Side-chain swaps in a nanobody against a DUF2835 family protein

The site on this DUF2835 family protein from Shewanellaceae poses a mixed chemical problem. Its helices and neighbouring loops set aliphatic and aromatic side chains beside positively charged ones, so a binder has to cover nonpolar surface while accommodating charges that are costly to strip of water. All structures and binding outcomes here are computed, and none is measured.

Target sequence: MEFTFSISVSAKQYLAFYQGAATHVDVIDDTGRHLQINARYFRSFVTVSGIQGRFKLTLDSNGSFIELNRL

Starting nanobody (VHH): EVQLQESGGGLVQAGGSLRLSCAASGSITSPNVVGWYRQAPGKQREVVAVIFPDDVTLYVDSVKGRFTISRDNAKNTVYLQMNSLKPEDTAVYYCNVDAFRGSGNDEWGKGTLVTVSS

This is the structural model for those sequences.
């Protein structure tokens, strides 16, 4: 299963995941589906401004994480 | 499994500096994400600074401009340089790898005590 979406998470919002306030980023994909994506999967895309851009999430047939790629 | 050990704490006067070390042990490659946390008496543990892949660093507002997190992959060590210390920085300081809620790394070390006197 593949999901494409845009995201904008500030540096402060992303750091809050390490505070323990939340664990998932909530997104709506390009087809209107709601996703809760574990914030740790974004850790290689973090900049001083947080995370912004377009991404593709790939899950297996059971909904388990395969990969997250920047588009 | 990565084991991390904190050191470098002590007693310092306000305005002073300390450098904390977080040494990794065992068969480790460089951690993807390492954070420094602190816990004052009677308070919850709070994040202080986090270093990400490619050495991107994020800080909580209360320490920004005063603290610097860095890493030396050759030594398997992460540092926290603390400058312009204030009494409110008094806490036990901990390091941990990918310490998300539910991340599976729930083992915390003993930490290193930093006491800042006025």

Numbering is sequential along each chain, not by an antibody scheme. Every swap is in the binder, and each mutant is built on and compared with the template, the best design so far.

The first mutant combines Val56Tyr in CDR2 with Ser103Gly in CDR3. Val56 rests on the target's Val46 and Thr47, while Ser103 grazes target Arg40. Under these swaps, interaction is predicted to be strongly disfavoured, and the starting design remains the template. No reliable binding arrangement emerges. Tyrosine may be too bulky here, although glycine could also loosen CDR3.

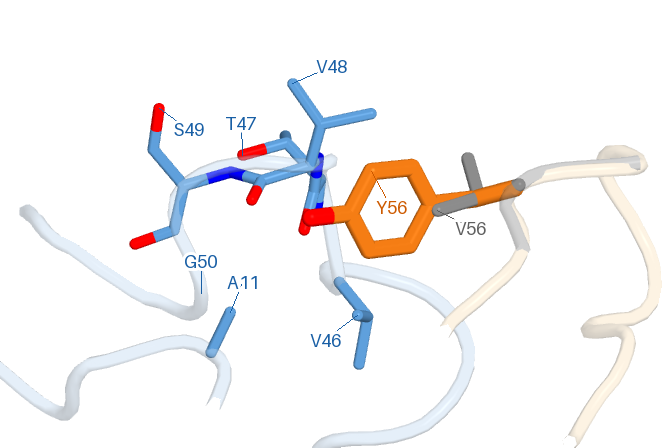
Val56Tyr laid onto the template's pose near target Val46, Thr47 and Val48, with the old side chain gray, the new one orange and target residues blue. The close-ups each come from a single predicted structure, whose polar contacts are dashed; the text follows the consensus of the predictions, so the two can differ.

The second mutant carries Pro53Val in CDR2 and Asp98Glu and Gly102Asp in CDR3. Pro53 brushes target Arg43, Asp98 forms a salt bridge with target Arg40, and Gly102 has no lasting contact. The set is predicted to benefit binding and becomes the template. Glu98 pairs with both arginines and hydrogen-bonds to target Tyr18, Val53 lies against target Ser44, and Asp102 packs against and hydrogen-bonds to target Tyr41. Binder Asp61 gains a salt bridge to target Lys12, while binder Phe100 trades its packing on target Phe17, Tyr18 and Ala39 for contact with Arg43. Glutamate's longer reach plausibly helps, but the swaps share the credit.

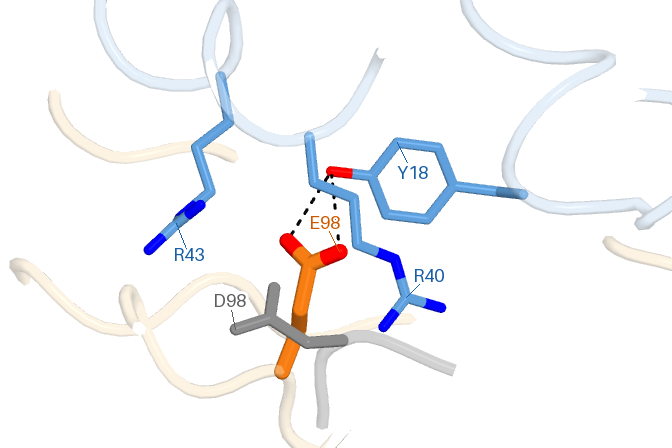
Asp98Glu beside target Tyr18, Arg40 and Arg43.

Val53Ile and Glu98Asp alter the valine against target Ser44 and the glutamate engaging target Tyr18, Arg40 and Arg43. Predicted engagement is reduced relative to the template, which stays. Ile53 loses touch with the target. Asp98 keeps the salt bridges but not the hydrogen bond to Tyr18, suggesting that reach matters as well as charge.

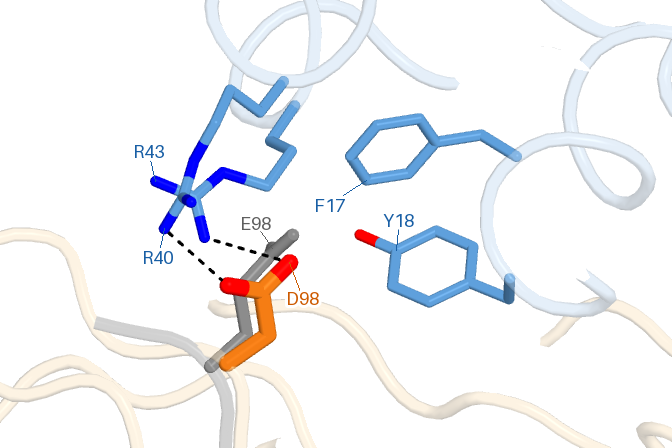
Glu98Asp among target Phe17, Tyr18, Arg40 and Arg43.

Val53Leu, Val56Tyr and Leu58Ile change CDR2 residues that meet, respectively, the target's Ser44, its Val46 and Thr47, and its Ala11 and Leu15. The computed verdict is a large loss, and the template stands. The complex cannot be placed with confidence. All the new side chains can pack, so size or shape is a likelier cause than polarity.

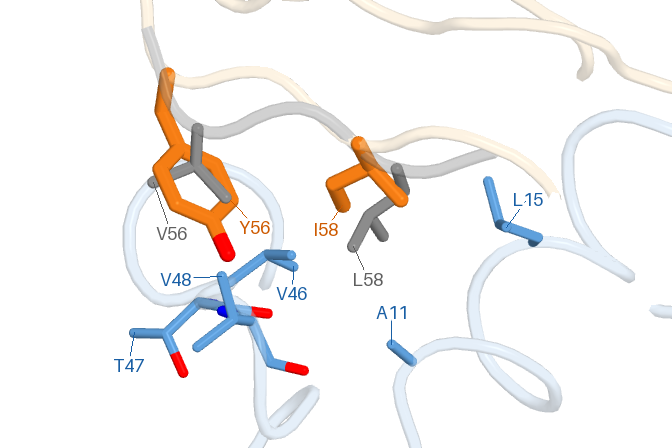
Leu58Ile and Val56Tyr near target Ala11, Leu15, Val46 and Thr47.

Glu98Thr and Asp102Thr replace the CDR3 acids that engage the target's arginine pair and Tyr41. If both are made, the binder is expected to bind far worse, so neither is kept. No dependable pose is found, plausibly because short, neutral threonines cannot balance this positive surface.

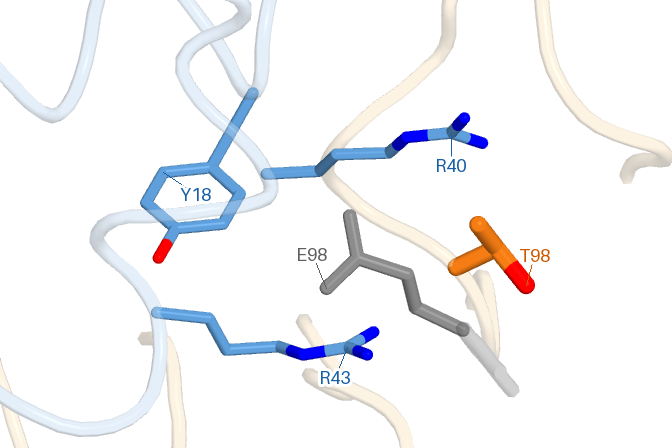
Glu98Thr facing target Tyr18, Arg40 and Arg43.

Val33Asn alters a CDR1 residue lying on target Tyr18 and Arg43. It comes with Leu58Ile, at target Ala11 and Leu15, and Glu98Met, at the arginine pair. Under this mutant, interaction is predicted to be heavily disfavoured, and the template holds. The binding mode is unresolved. Methionine offers length without charge and asparagine makes a packing position polar, so several causes are possible.

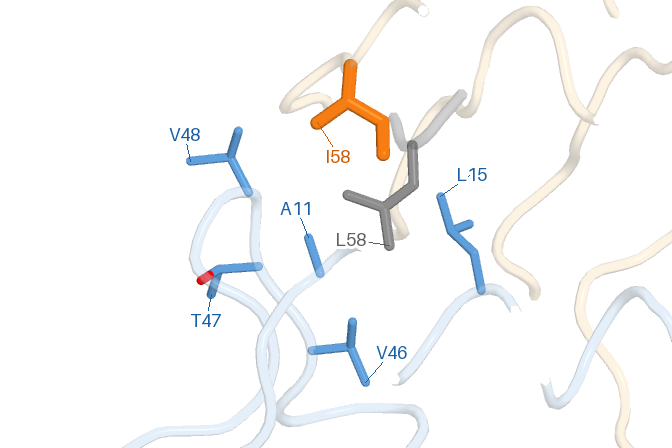
Leu58Ile near target Ala11, Leu15 and Val46.

Ser30Asn changes a CDR1 residue with no regular contact, and Asp102Gly removes the side chain bonded to target Tyr41. The pair is predicted to be highly detrimental and is dropped. No convincing complex forms. Losing the Tyr41 bond may contribute, although the earlier gain with Asp102 was never isolated and Asn30 could also be responsible.

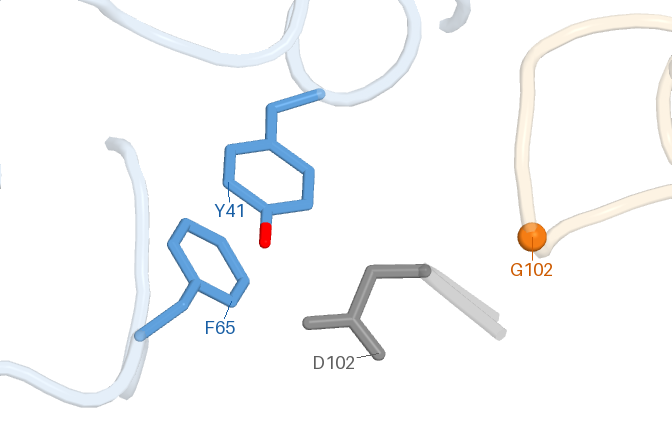
Asp102Gly laid onto the template's pose near target Tyr41 and Phe65.

Phe52Leu, Val56Ala and Leu58Ile all fall in CDR2. Phe52 sits against target Tyr14, Tyr18 and Val46, Val56 against Val46 and Thr47, and Leu58 against Ala11 and Leu15. Modelled engagement drops sharply, leaving the template in place. The pose is uncertain, perhaps because smaller or differently branched side chains leave the nonpolar patch poorly filled.

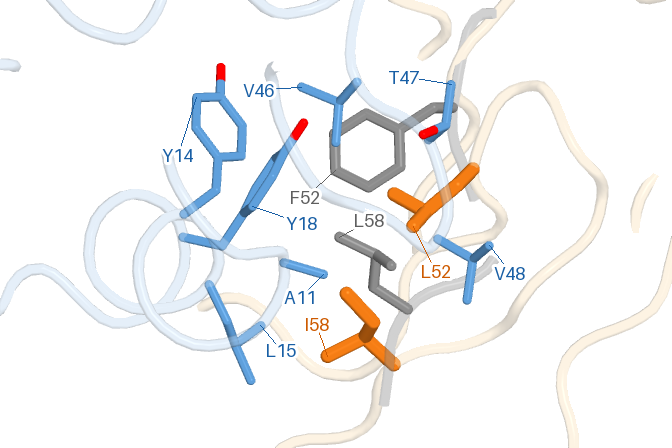
Phe52Leu and Leu58Ile near target Ala11, Tyr14, Leu15, Tyr18 and Val46.

Tyr59Phe alters a CDR2 residue that skims target Leu15, and Ala99Lys a CDR3 residue whose backbone hydrogen-bonds to target Arg43. The predicted verdict is a loss, and neither is retained. Phe59 skims Leu15 as before, but Lys99 only grazes Arg43, and binder Asp102 stops packing against target Tyr41. A positive charge probably sits poorly near the arginines.

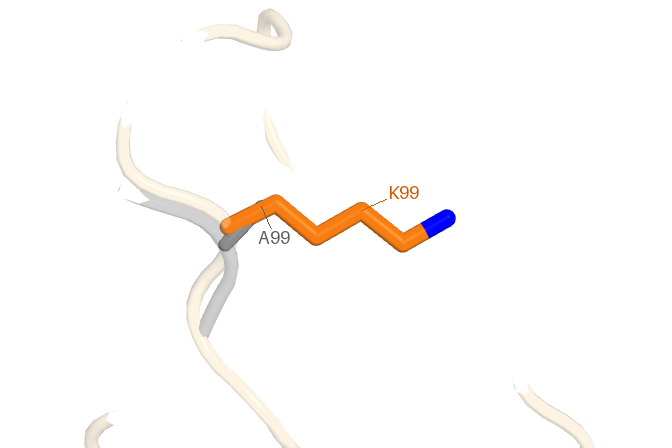
Ala99Lys, with no target residue close enough to be drawn.

Asp55Gly changes a CDR2 residue without a stable contact, while Leu58Asn replaces the leucine on target Ala11 and Leu15. With these swaps, the binder is expected to bind much worse, and the template is unchanged. No trustworthy pose results. A polar amide is likely a poor partner for those hydrocarbon side chains, though glycine may also unsettle the loop.

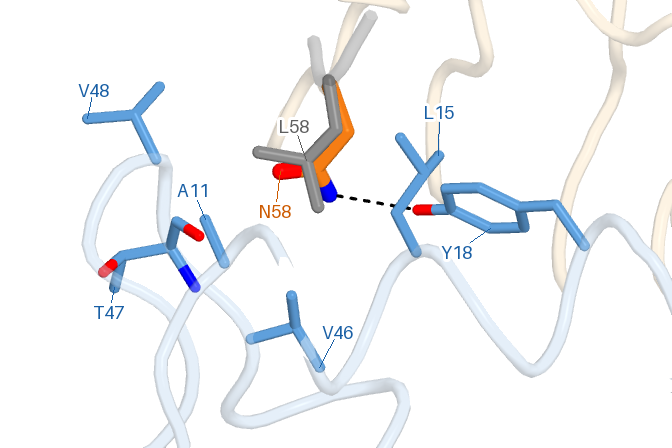
Leu58Asn near target Ala11, Leu15 and Val46.

Val50Thr and Phe52Ile alter CDR2 residues that between them cover target Tyr14, Leu15, Tyr18 and Val46. Asp106Trp replaces a CDR3 acid paired with target Arg40. Interaction is predicted to be strongly disfavoured, so the template stays. The binder finds no well-defined position. A hydroxyl on a nonpolar surface, a missing ring and a missing charge could each contribute.

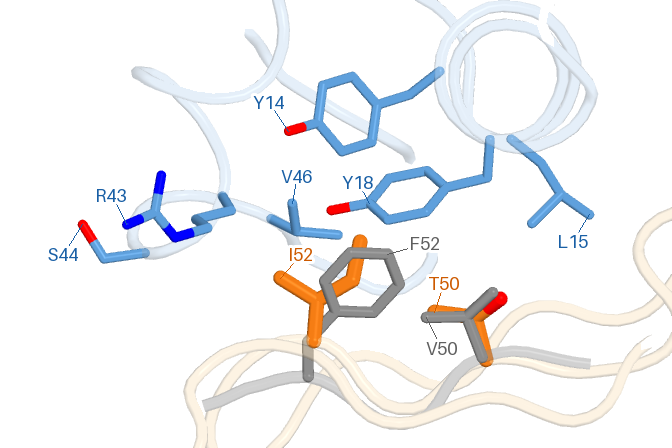
Phe52Ile and Val50Thr laid onto the template's pose near target Tyr14, Leu15, Tyr18 and Val46.

Asp54Arg changes a CDR2 residue with no lasting contact. Phe100Leu changes a CDR3 residue that leans on target Arg43 and hydrogen-bonds to it through the backbone. The pair is predicted to be beneficial and becomes the template. Arg54 hydrogen-bonds to the backbone of target Ser44, while Leu100 keeps the bond to Arg43 without the packing. Arginine's long donor side chain may explain the gain, but neither swap is tested alone.

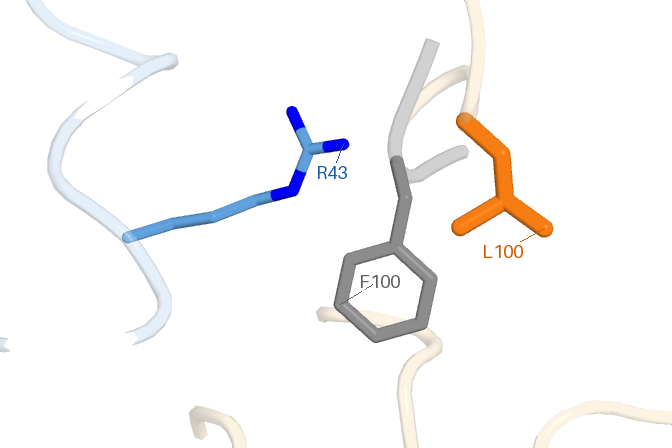
Phe100Leu beside target Arg43.

Tyr59Asp replaces the tyrosine skimming target Leu15, and Asp106Asn the acid paired with target Arg40. Computed engagement falls below that of the template, which is kept. Asp59 still skims Leu15, whereas Asn106 loses its contact and binder Glu98 no longer packs against Arg40. Since asparagine resembles aspartate in size, the charge probably sustains that pairing.

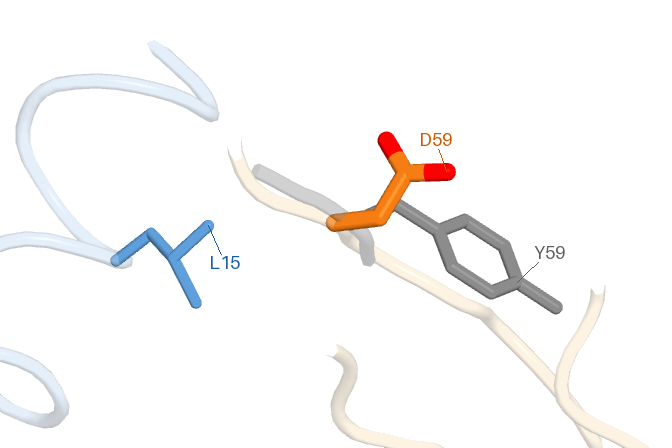
Tyr59Asp beside target Leu15.

Val34Leu in CDR1 and Ser103Asp in CDR3, at positions without steady contacts, accompany Leu58Tyr at target Ala11 and Leu15. The computed verdict is a large loss, and the template remains. Tyr58 additionally reaches target Val46, while Leu34 and Asp103 stay clear of the target. The binder's framework residues Arg45 and Val47 lose their backbone hydrogen bonds to target Gln19, suggesting a shift in how it sits.

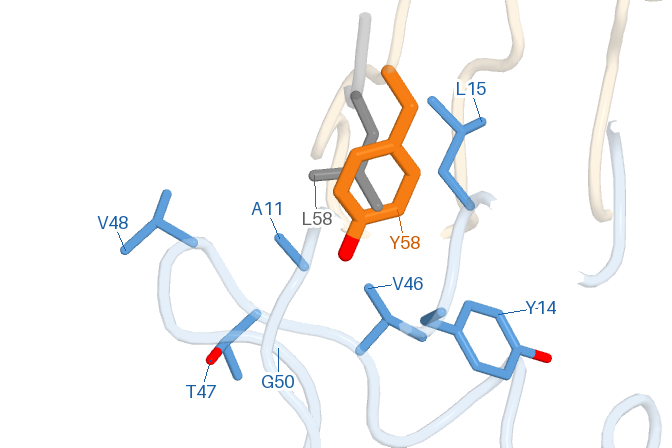
Leu58Tyr near target Ala11, Leu15 and Val46.

Pro31Asp, at a CDR1 position with no regular contact, joins Leu58Tyr at target Ala11 and Leu15. If both are made, binding is expected to be far worse, so both are set aside. Asp31 makes no steady contact, while Tyr58 adds packing on target Tyr14 and Val46 and a hydrogen bond to the Thr47 backbone. These contacts do not explain the loss.

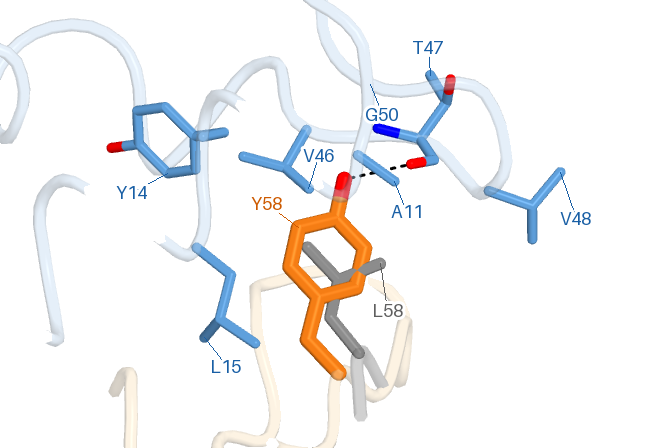
Leu58Tyr near target Tyr14, Leu15, Val46 and Thr47.

Ser30Asn, again off the contact surface, is paired with Leu58Tyr at the same leucine on target Ala11 and Leu15. Interaction is predicted to be heavily disfavoured, and the template stands. No credible pose appears, as in the earlier mutant with Asn30. That hints at a role for Ser30 in loop shape, without establishing one.

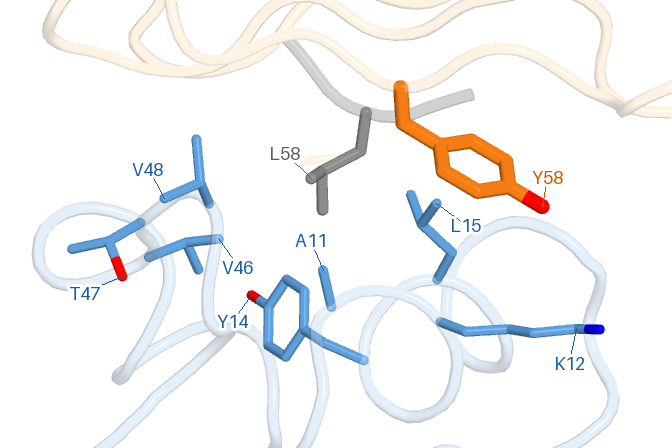
Leu58Tyr near target Ala11, Lys12, Leu15 and Val46.

Leu58Tyr, at target Ala11 and Leu15, next comes with only Ser103Asp, whose serine has no steady partner. The pair is predicted to be detrimental and is not kept. Tyr58 packs more widely and hydrogen-bonds to the backbone of target Thr47 and Gly50, while Asp103 stays unengaged, so the contacts leave the decline unexplained. The mutant that also carried Val34Leu fell further, implying a cost for that swap in this setting.

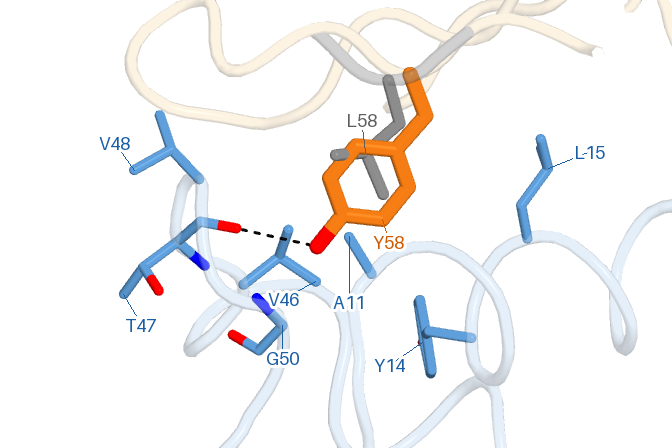
Leu58Tyr near target Ala11, Leu15, Thr47 and Gly50.

Arg101Ser and Asn105Asp, at CDR3 positions without stable contacts in the template, accompany Leu58Tyr at target Ala11 and Leu15. Predicted engagement is reduced, and the template holds. Tyr58 repeats its wider contacts, Ser101 brushes target Arg43, and Asp105 finds no partner. The framework bonds to target Gln19 disappear, as does binder Val50's packing on Leu15, so the ring may gain contacts at its neighbours' expense.

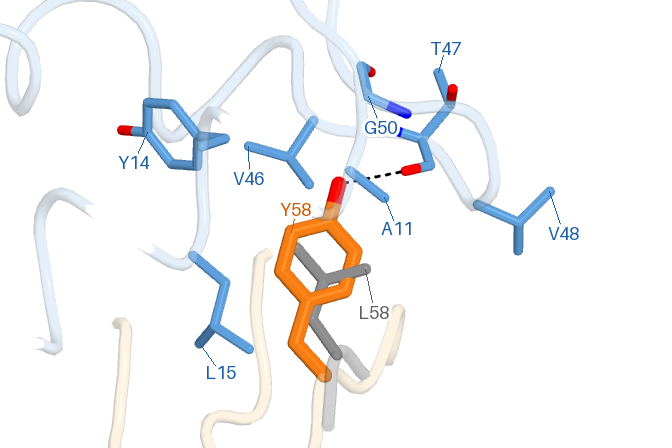
Leu58Tyr near target Tyr14, Leu15, Thr47 and Gly50.

Val56Tyr, Leu58Met and Ala99Glu replace the valine on target Val46 and Thr47, the leucine on target Ala11 and Leu15, and an alanine now only grazing target Arg43. The predicted verdict is a large loss, and none is adopted. Tyr56 extends to target Val48 and Met58 to target Tyr14, while Glu99 forms no salt bridge. Binder Arg45, Val50 and Val53 lose contacts with target Gln19, Leu15 and Ser44, respectively, suggesting that the added bulk displaces the binder.

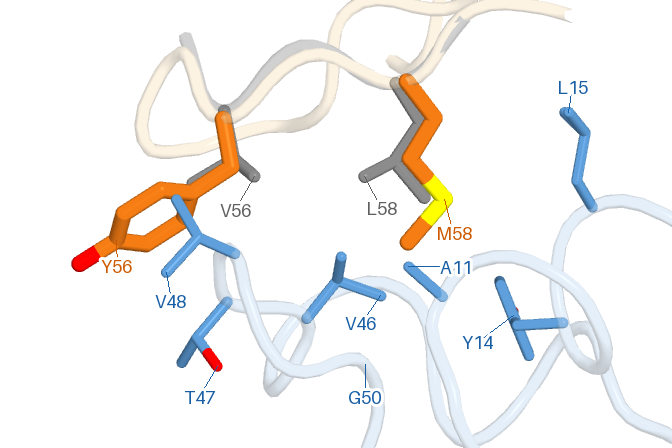
Leu58Met and Val56Tyr near target Tyr14, Leu15, Val46 and Val48.

The best design overall is the twelfth mutant, which carries Pro53Val, Asp54Arg, Asp98Glu, Phe100Leu and Gly102Asp. It is predicted to bind far better than the starting nanobody, and its interface is modelled with confidence.

Final sequence: EVQLQESGGGLVQAGGSLRLSCAASGSITSPNVVGWYRQAPGKQREVVAVIFVRDVTLYVDSVKGRFTISRDNAKNTVYLQMNSLKPEDTAVYYCNVEALRDSGNDEWGKGTLVTVSS

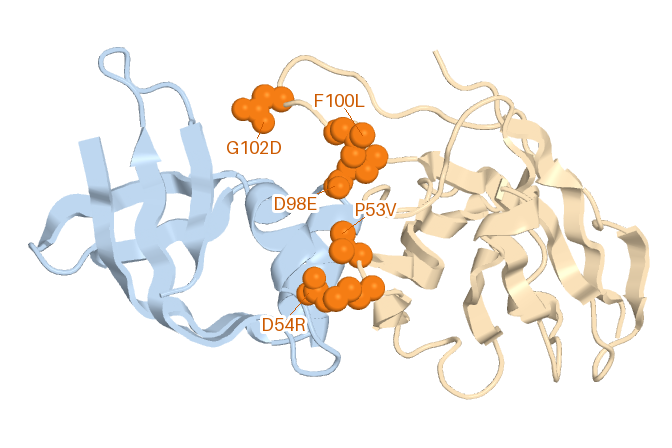
The final complex, with the target pale blue, the binder pale orange and side chains that differ from the start as orange spheres.

The predictions favour a binder that meets each part of this site with matching chemistry. The target's Ala11, Tyr14, Leu15, Tyr18 and Val46 take closely fitting nonpolar side chains: binder Val33, Val47, Val50, Phe52, Val56 and Leu58. Its Arg40 and Arg43 favour acids, with the long Glu98 reaching both and Asp106 supporting Arg40. Around these, binder Asp102 bonds to target Tyr41, Val53 and Arg54 meet target Ser44, Asp61 pairs with target Lys12, and the framework backbone holds target Gln19.

Because swaps always come in groups, the cautions are inferences. The predictions argue against shortening Glu98, neutralising the CDR3 acids, placing lysine near the arginines, or putting polar groups on the nonpolar patch. Every mutant that replaces Phe52, Val56 or Leu58 is predicted to bind worse, even when a larger residue touches more of the target, so close fit appears to matter more here than added bulk.